The target was the 50S ribosomal subunit-associated GTPase HflX from Micromonospora, possibly a single domain of it.

Target sequence: MLAGVDVALVGLFSAKDKEFGRKLDLLAASVEARGGHVVSRHVQRRGVSSGGVDKMATPFSRRTLLSPGKAREVADACRACGVGVAIFANPLTDHQRAVLNDMFGCLVISGEDLR

Starting nanobody (both chains numbered sequentially): QVQLQESGGGLVQAGGSLTLSCAVSGLIESINTVGWFRQAPGKEREFVAAIFLGFPFSYYTDSVKGRFTISRDNAKNTVFLQMNSLKPEDTAVYYCAAGSDFRIRKLFKPGNWDYWGQGTQVTVSS

Modelled complex:
Amino acid sequence: MLAGVDVALVGLFSAKDKEFGRKLDLLAASVEARGGHVVSRHVQRRGVSSGGVDKMATPFSRRTLLSPGKAREVADACRACGVGVAIFANPLTDHQRAVLNDMFGCLVISGEDLR
Amino acid sequence: QVQLQESGGGLVQAGGSLTLSCAVSGLIESINTVGWFRQAPGKEREFVAAIFLGFPFSYYTDSVKGRFTISRDNAKNTVFLQMNSLKPEDTAVYYCAAGSDFRIRKLFKPGNWDYWGQGTQVTVSS
């Protein structure tokens, strides 16, 4: 399904999420099992107030999930590396995916779309 | 290799609807994307819409958003283009195309698509 496709992995994680590296490793393995090649990883960490966090951080943006600066950084990397698919460890709304498709210039999906 | 066969073209009045079909056969696992292009007389072939095989996602050129819908049947061998609210400007030969590229900016150029159908004429009268 992803044979010969260069893939970027993207994730927004709480600064308290100690498993984000393992989550990305599992996602990378899933990509490679489908014939894809992970060519970059982009992680944004978000600090949270004491007392409570999901393992996924609160979005910086409803449109892109990421901060505007980080989204541009990932977009530039995707263009420079010829990325065909960018895969978010986070779930994405349809609106976020459409905005990210345009910004990154490639297909943007979440990890749950690989099932 | 992959073979594409369009059908469903015809003459329709402005405001009407038409559904195009693209039967896909052969080595289907070698492609990732099926799309539609169109070519009006005297003009270059232009991108209309694409569906990404294996994912429930599609992409459309701006002039057809909200009017056209690309879809795939459950057998996954046929791709459809539902065309609603047709305008005389939609008059063209419509071509089915298949390729492997997921990069959205690459979809607009016919040269980035590996397989082509023979085309089906759509004529929208005023």
């Amino acid at each position: 399904m992803l044979a010969g496709v260069d893939v970027a992995l993207v994730g927004l994680f709480s600064a308290k999420d100690k498993e984000f590296g393992r989550k990305l490793d599992l996602l990378a393995a899933s990509v490679e099992a489908r014939g894809g090649h992970v060519v970059s990883r982009h992680v944004q960490r978000r600090g949270v107030s004491s007392g409570g966090v999901d393992k996924m951080a609160t979005p910086f943006s409803r449109r892109t999930l990421l901060s505007p600066g980080k989204a541009r950084e990932v977009a530039d990397a995707c263009r420079a590396c010829g990325v065909g698919v960018a895969i978010f460890a986070n779930p994405l709304t349809d609106h976020q995916r459409a905005v990210l498709n345009d910004m990154f210039g490639c297909l943007v999906i979440s990890g749950e779309d690989l099932r | 290799q992959v073979q594409l066969q369009e059908s469903g073209g015809g003459l329709v009045q402005a405001g009407g609807s038409l559904t195009l079909s693209c039967a896909v056969s052969g080595l289907i696992e070698s492609i990732n994307t099926v799309g539609w292009f169109r070519q009006a007389p005297g003009k270059e072939r232009e991108f209309v819409a694409a569906i990404f095989l294996g994912f429930p996602f599609s992409y459309y050129t701006d002039s057809v958003k909200g009017r056209f819908t690309i879809s795939r049947d459950n057998a996954k061998n046929t791709v459809f283009l539902q065309m609603n609210s047709l305008k005389p400007e939609d008059t063209a030969v419509y071509y089915c195309a298949a390729g492997s590229d997921f990069r959205i900016r690459k979809l607009f150029k016919p040269g980035n698509w590996d397989y082509w159908g023979q085309g089906t004429q759509v004529t929208v009268s005023s």

Nothing here was measured in an experiment; all structures and effects on binding were computed predictions.

The first variant combined F52Y in CDR2 with F102S in CDR3. The binder's Phe52 had rested on target Leu107, while its Phe102 had packed against target Val5, Gly84, Val85 and Leu107 and shared a backbone hydrogen bond with Leu107. Per the model, binding fell far below that of the starting design, which remained the working design. No reliable bound arrangement emerged. Replacing a ring with a small polar serine probably left a hydrophobic patch uncovered, although F52Y may also have contributed.

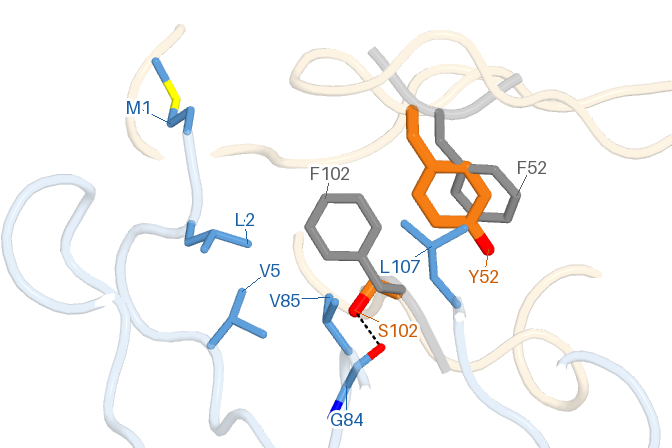
F102S and F52Y near target Val5, Gly84, Val85 and Leu107, with old side chains in gray, new ones in orange and target residues in blue. Each close-up shows one of several predicted models, with close polar atoms joined by dashes; the text counts only contacts that most of the models share.

F102Y, made alone, changed the same CDR3 ring that lay against target Val5, Gly84, Val85 and Leu107. The predicted bond with the target was much stronger, and this variant became the working design. Tyr102 kept the packing and the backbone pairing with Leu107, and added a hydrogen bond to the backbone of target Met1. Tyrosine can cover a nonpolar surface while offering a hydroxyl at its edge, which may have helped here.

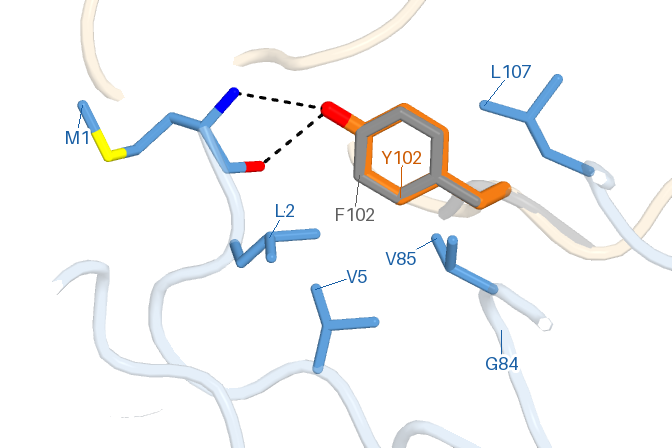
F102Y with target Met1, Val5, Gly84, Val85 and Leu107.

R105N replaced a CDR3 arginine that had lain against target Arg79, despite their like charges, and had hydrogen-bonded to the backbones of target Phe104 and Gly105. For this variant, expected binding was weaker than the working design's, so it was set aside. Asn105 kept the backbone bond to Gly105 and packed there, but lost Arg79 and Phe104. The binder's Arg103 and Ile104 gained contacts with target Gly84 and Leu107, respectively. Arginine's reach apparently mattered more than relief from charge repulsion.

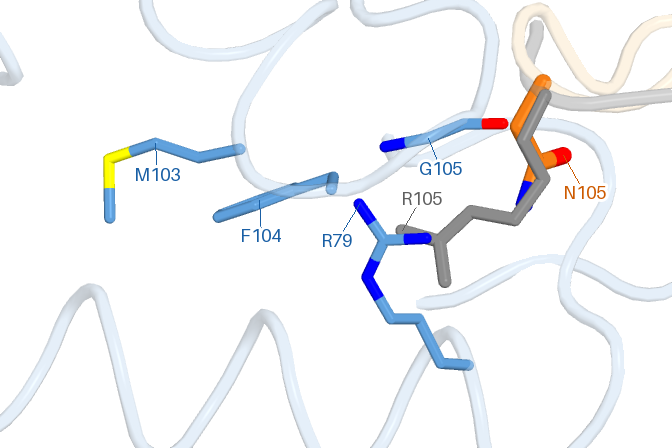
R105N with target Arg79, Phe104 and Gly105.

N32M in CDR1 was paired with F55W in CDR2. The binder's Asn32 had only grazed target Met1, whereas its Phe55 had sat on target Leu2, Leu107 and Ile109. The variant was predicted to bind far less strongly than the working design and was dropped. Met32 reached target Val5, and Trp55 kept the old packing while adding contact with target Asp113 and a hydrogen bond to its backbone. However, the binder's Arg105 lost its backbone bond to target Gly105. Either larger side chain may have nudged CDR3 out of place, but the contacts did not readily explain so large a loss.

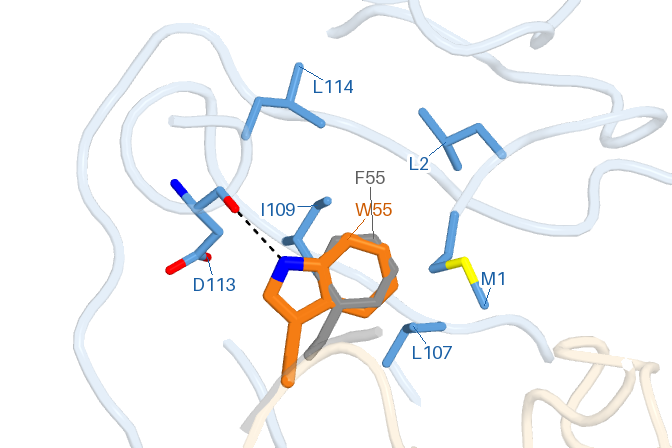
F55W with target Leu2, Leu107, Ile109 and Asp113.

I104T and F108V were both in CDR3. The binder's Ile104 had packed on target Gly105 and Cys106 and paired backbones with Gly105; its Phe108 had made no lasting contact. In the prediction, this mutant looked like an improvement, and both substitutions entered the working design. Thr104 kept the backbone pairing and the Cys106 packing, and hydrogen-bonded to the backbones of target Asn101, Gly105 and Cys106. Val108 stayed off the target. Elsewhere on the binder, Tyr59 met target Asn101, Lys65 formed a salt bridge with target Asp102, and Arg105 packed on target Gly105. A hydroxyl plausibly suited these exposed backbone groups, but an indirect effect of F108V could not be excluded.

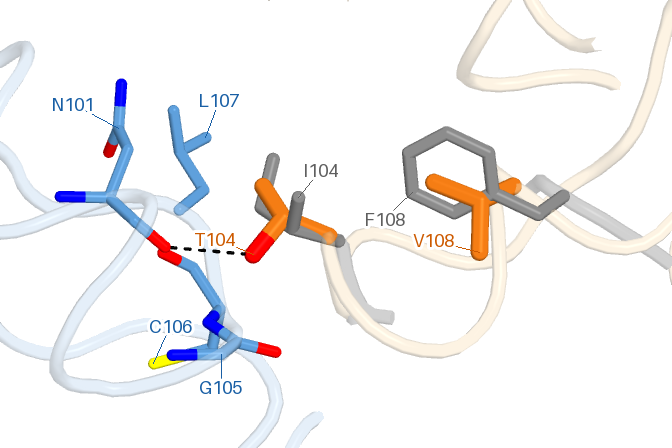
I104T and F108V, with target Asn101, Gly105, Cys106 and Leu107.

F57S and T104V came together. Phe57 in CDR2 had covered target Arg97, Leu107, Ile109 and Asp113, and the binder's Thr104 had bonded to the target backbone at Asn101, Gly105 and Cys106. In this binder, the pair reduced predicted binding and was not kept. Ser57 traded the ring's packing for a hydrogen bond to target Asn101. Val104, similar to threonine in shape but lacking a hydroxyl, retained only the backbone pairing and packing on Gly105 and Cys106. The binder's Pro56 gained contact with target Asp113, while its Tyr59 left Asn101. Either substitution could have caused the decline.

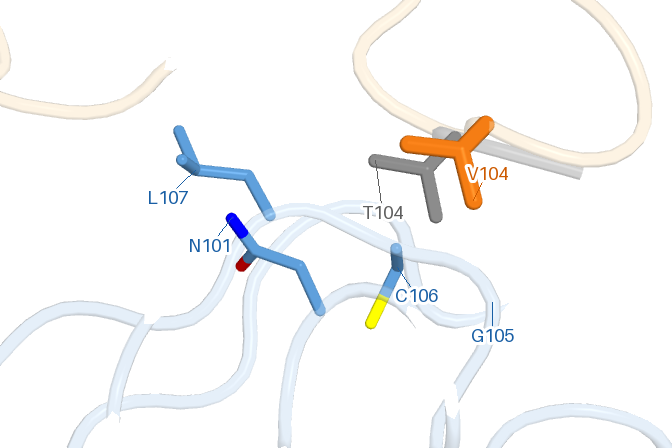
T104V with target Asn101, Gly105 and Cys106.

G54K in CDR2 was combined with Y102F. The binder's Gly54 had just brushed target Met1, and its Tyr102 had hydrogen-bonded to the Met1 backbone while covering the patch around target Val5 and Val85. Modelled binding moved neither clearly up nor down, and the working design stayed as it was. Lys54 also made only glancing contact with Met1. Phe102 lost the Met1 bond but kept everything else. Given the earlier gain from F102Y, either the hydroxyl mattered less in this background or Lys54 compensated in a way the contacts did not show.

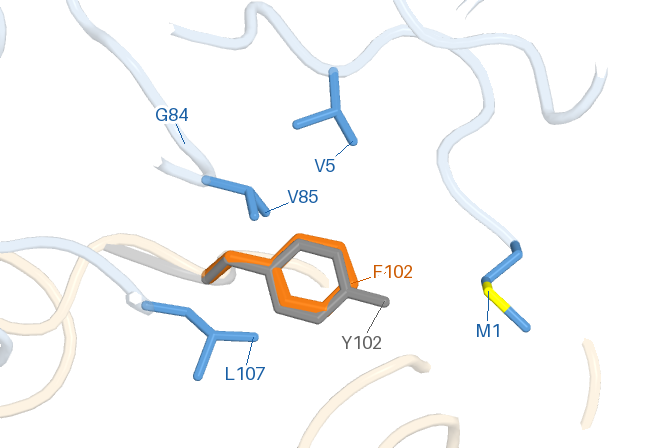
Y102F with target Met1, Val5, Gly84, Val85 and Leu107.

Y102F was then combined with T104V, altering the CDR3 residues that had hydrogen-bonded to the target backbone at Met1 and at Asn101, Gly105 and Cys106, respectively. The computed bond with the target was much weaker than in the working design, and the variant was discarded. Both positions still packed and paired backbones with the target, but their hydroxyl bonds were gone, and the binder's Tyr59 again left target Asn101. Each substitution had fared better with a different partner, suggesting that losing both hydroxyls together was especially costly.

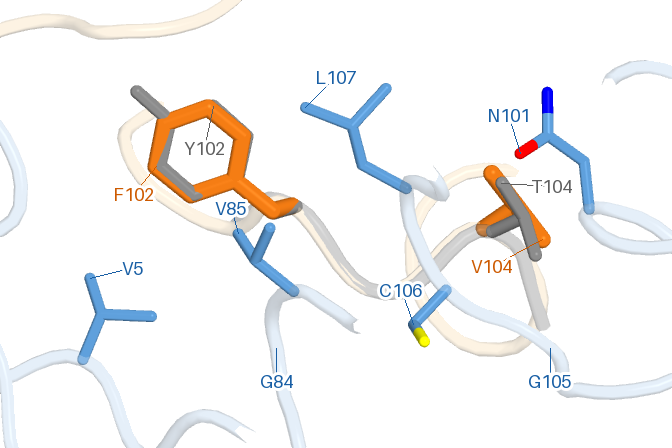
Y102F and T104V with target Val5, Val85, Asn101, Gly105, Cys106 and Leu107.

R103P changed a CDR3 residue that had leaned on target Val83 and Gly84. Expected binding was far weaker than the working design's, so the arginine stayed. Pro103 touched only Gly84. The binder's Tyr102 lost its backbone pairing with target Leu107, and its Thr104 and Tyr59 lost their links to target Asn101. Proline restricts backbone angles, and it probably distorted the stretch that aligned its neighbours with the target.

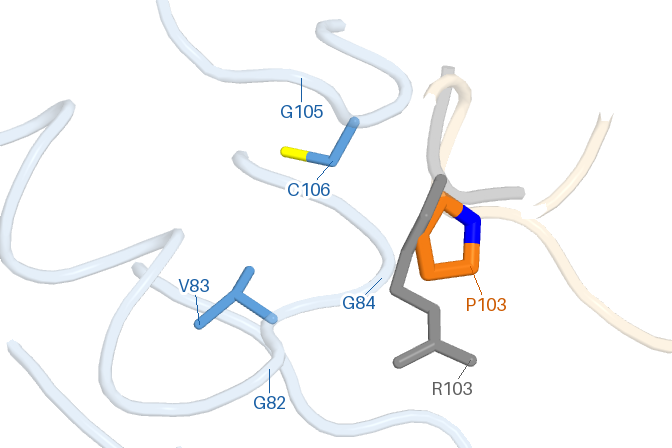
R103P with target Val83, Gly84, Gly105 and Cys106.

Y102N and R105N were made together in CDR3. The binder's Tyr102 had covered target Val5, Gly84, Val85 and Leu107 and bonded to Met1, while its Arg105 had packed on target Arg79 and bonded to Gly105. This variant was predicted to bind far less strongly and was not carried forward. The model could not place it on the target with confidence. R105N had already been unfavorable alone, but the result also echoed the variant containing F102S, suggesting that a small polar residue could not replace the ring.

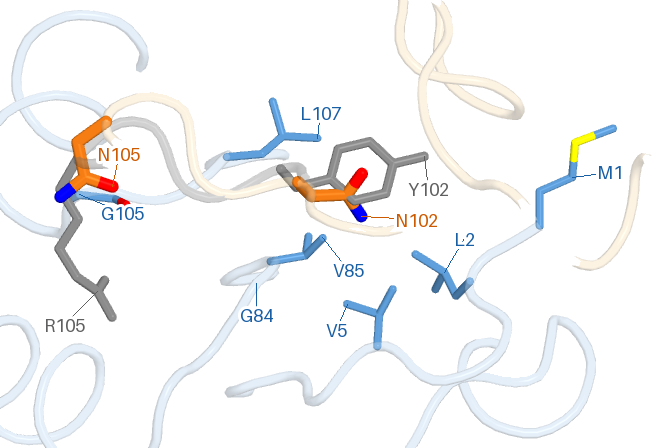
Y102N and R105N with target Met1, Val5, Val85, Gly105 and Leu107.

Y59H in CDR2 was paired with T104F. The binder's Tyr59 had packed on target Asn101 and Asp102 and hydrogen-bonded to Asp102; its Thr104 had bonded to the nearby target backbone. By the prediction, this mutant looked like a wash, and the working design was retained. His59 made no sustained contact. The binder's new Phe104 kept the backbone pairing and spread over target Asn101, Gly105, Cys106 and Leu107, and its Phe55 reached target Leu114. The binder lost the Lys65 salt bridge, Tyr102's packing on target Gly84 and Arg105's backbone pairing with target Gly105. Broader packing may have balanced these losses.

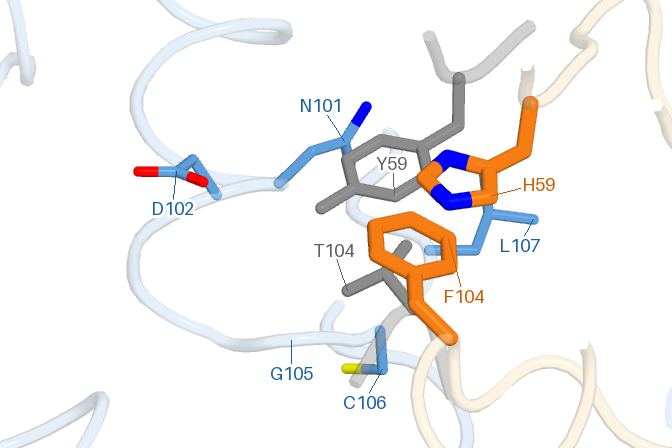
T104F and Y59H with target Asn101, Asp102, Gly105, Cys106 and Leu107.

Y59H was also made alone, replacing the tyrosine that had contacted target Asn101 and Asp102. In this binder, it reduced predicted binding and was left out. His59 scarcely reached Asp102, probably because histidine was too short to reproduce tyrosine's hydrogen bond and packing. This implied that T104F had offset a real cost in the preceding variant, so position 104 could apparently work through either a hydroxyl or a large ring.

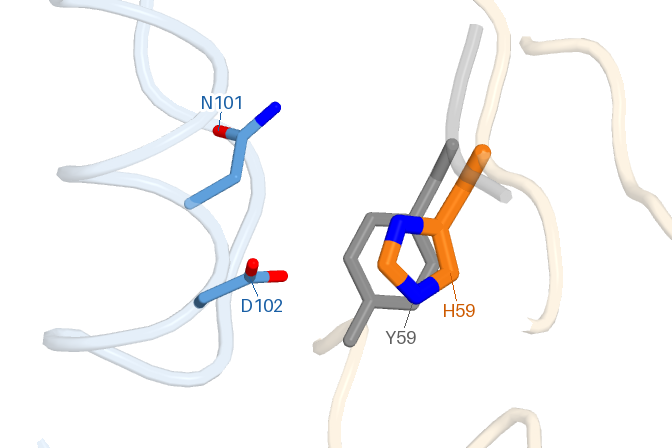
Y59H with target Asn101 and Asp102.

F52P replaced the CDR2 ring resting on target Leu107. Per the model, binding moved sharply downward, and Phe52 was kept. Pro52 still touched Leu107, but the binder's Tyr59 switched its hydrogen bond from target Asp102 to Asn101, its Lys65 lost the salt bridge, and its Thr104 lost the bond to Asn101. Such scattered changes suggested that proline had reshaped CDR2 and shifted the binder's seating.

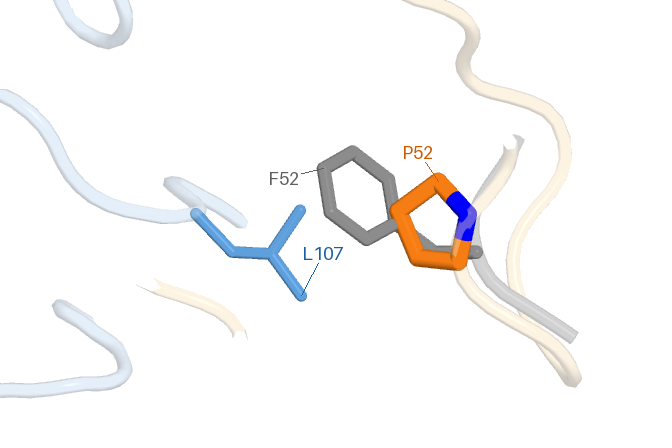
F52P with target Leu107.

F55G removed the CDR2 side chain that had lain on target Met1, Leu107 and Ile109 in the working design. The predicted bond with the target was much weaker, and the substitution was rejected. No dependable docked position was found. Glycine probably both uncovered this hydrophobic surface and loosened the loop.

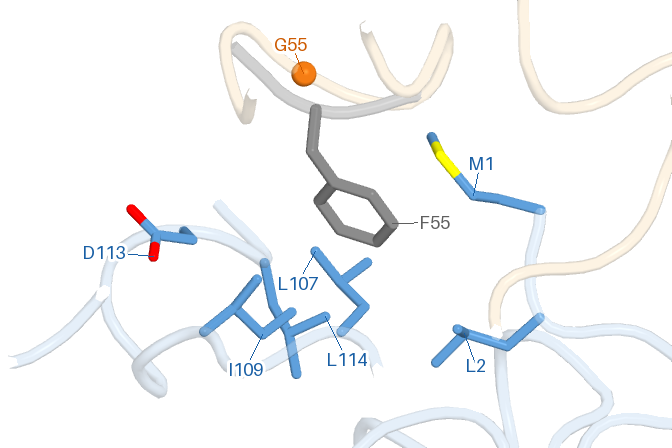
F55G with target Met1, Leu2, Leu107 and Ile109.

F55L was combined with S58T, also in CDR2. The binder's Phe55 had packed on target Met1, Leu107 and Ile109, while its Ser58 had only skimmed target Asn101. Expected binding was far weaker than the working design's, and neither substitution was adopted. Leu55 touched target Leu2 and Leu107 but missed Ile109, and Thr58 had no persistent contact. Hydrogen bonds were lost from the binder's Tyr59, Tyr102 and Thr104 to target Asp102, Leu107 and Asn101, respectively. Together with the tryptophan and glycine variants, this hinted that phenylalanine's particular shape mattered, although S58T may have shared responsibility.

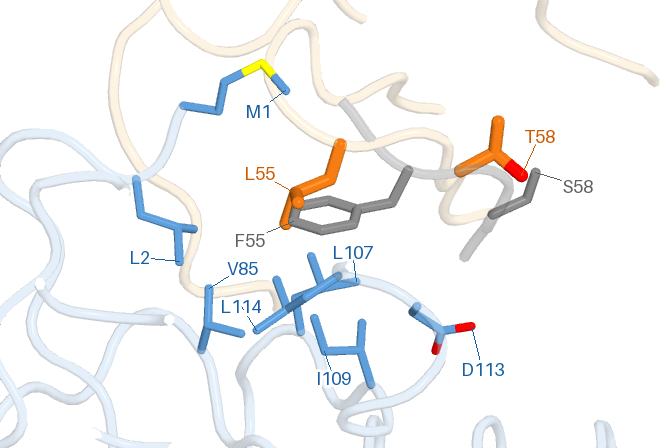
F55L and S58T, with target Leu2, Leu107 and Ile109.

The best design overall carried F102Y, I104T and F108V. It had a confidently modelled interface and was predicted to bind far better than the starting nanobody.

Final sequence: QVQLQESGGGLVQAGGSLTLSCAVSGLIESINTVGWFRQAPGKEREFVAAIFLGFPFSYYTDSVKGRFTISRDNAKNTVFLQMNSLKPEDTAVYYCAAGSDYRTRKLVKPGNWDYWGQGTQVTVSS

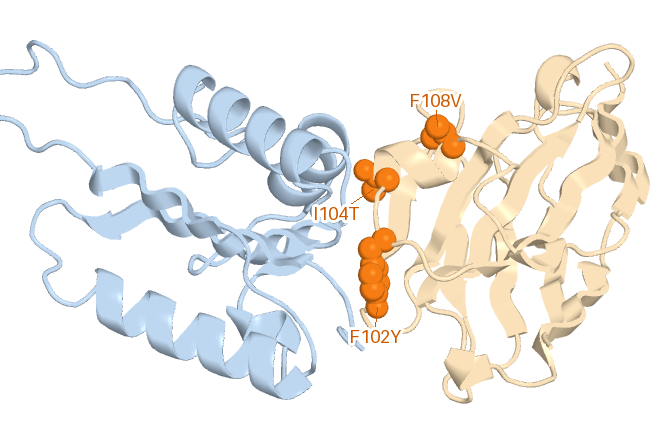
The whole final complex, with the target in pale blue, the binder in pale orange and side chains that differ from the start as orange spheres.

Overall, the predictions favored aromatic cover of the hydrophobic surface around target Leu107, supplied by the binder's Phe52, Phe55 and Phe57 and by a ring at 102, preferably tyrosine, over target Val5 and Val85. They also favored a CDR3 backbone able to pair with target Gly105 and Leu107, with arginines at binder positions 103 and 105. Binder position 104 suited threonine for hydrogen bonding, with phenylalanine a possible alternative. The binder's Tyr59, accompanied by Lys65, provided the reach to target Asp102.

The predictions argued against proline at binder positions 52 or 103, histidine at 59, asparagine at 105 and glycine at 55. Less certainly, because the substitutions came in pairs, they also disfavored small polar residues at 57 or 102, leucine or tryptophan at 55, and removing the hydroxyls at 102 and 104 together.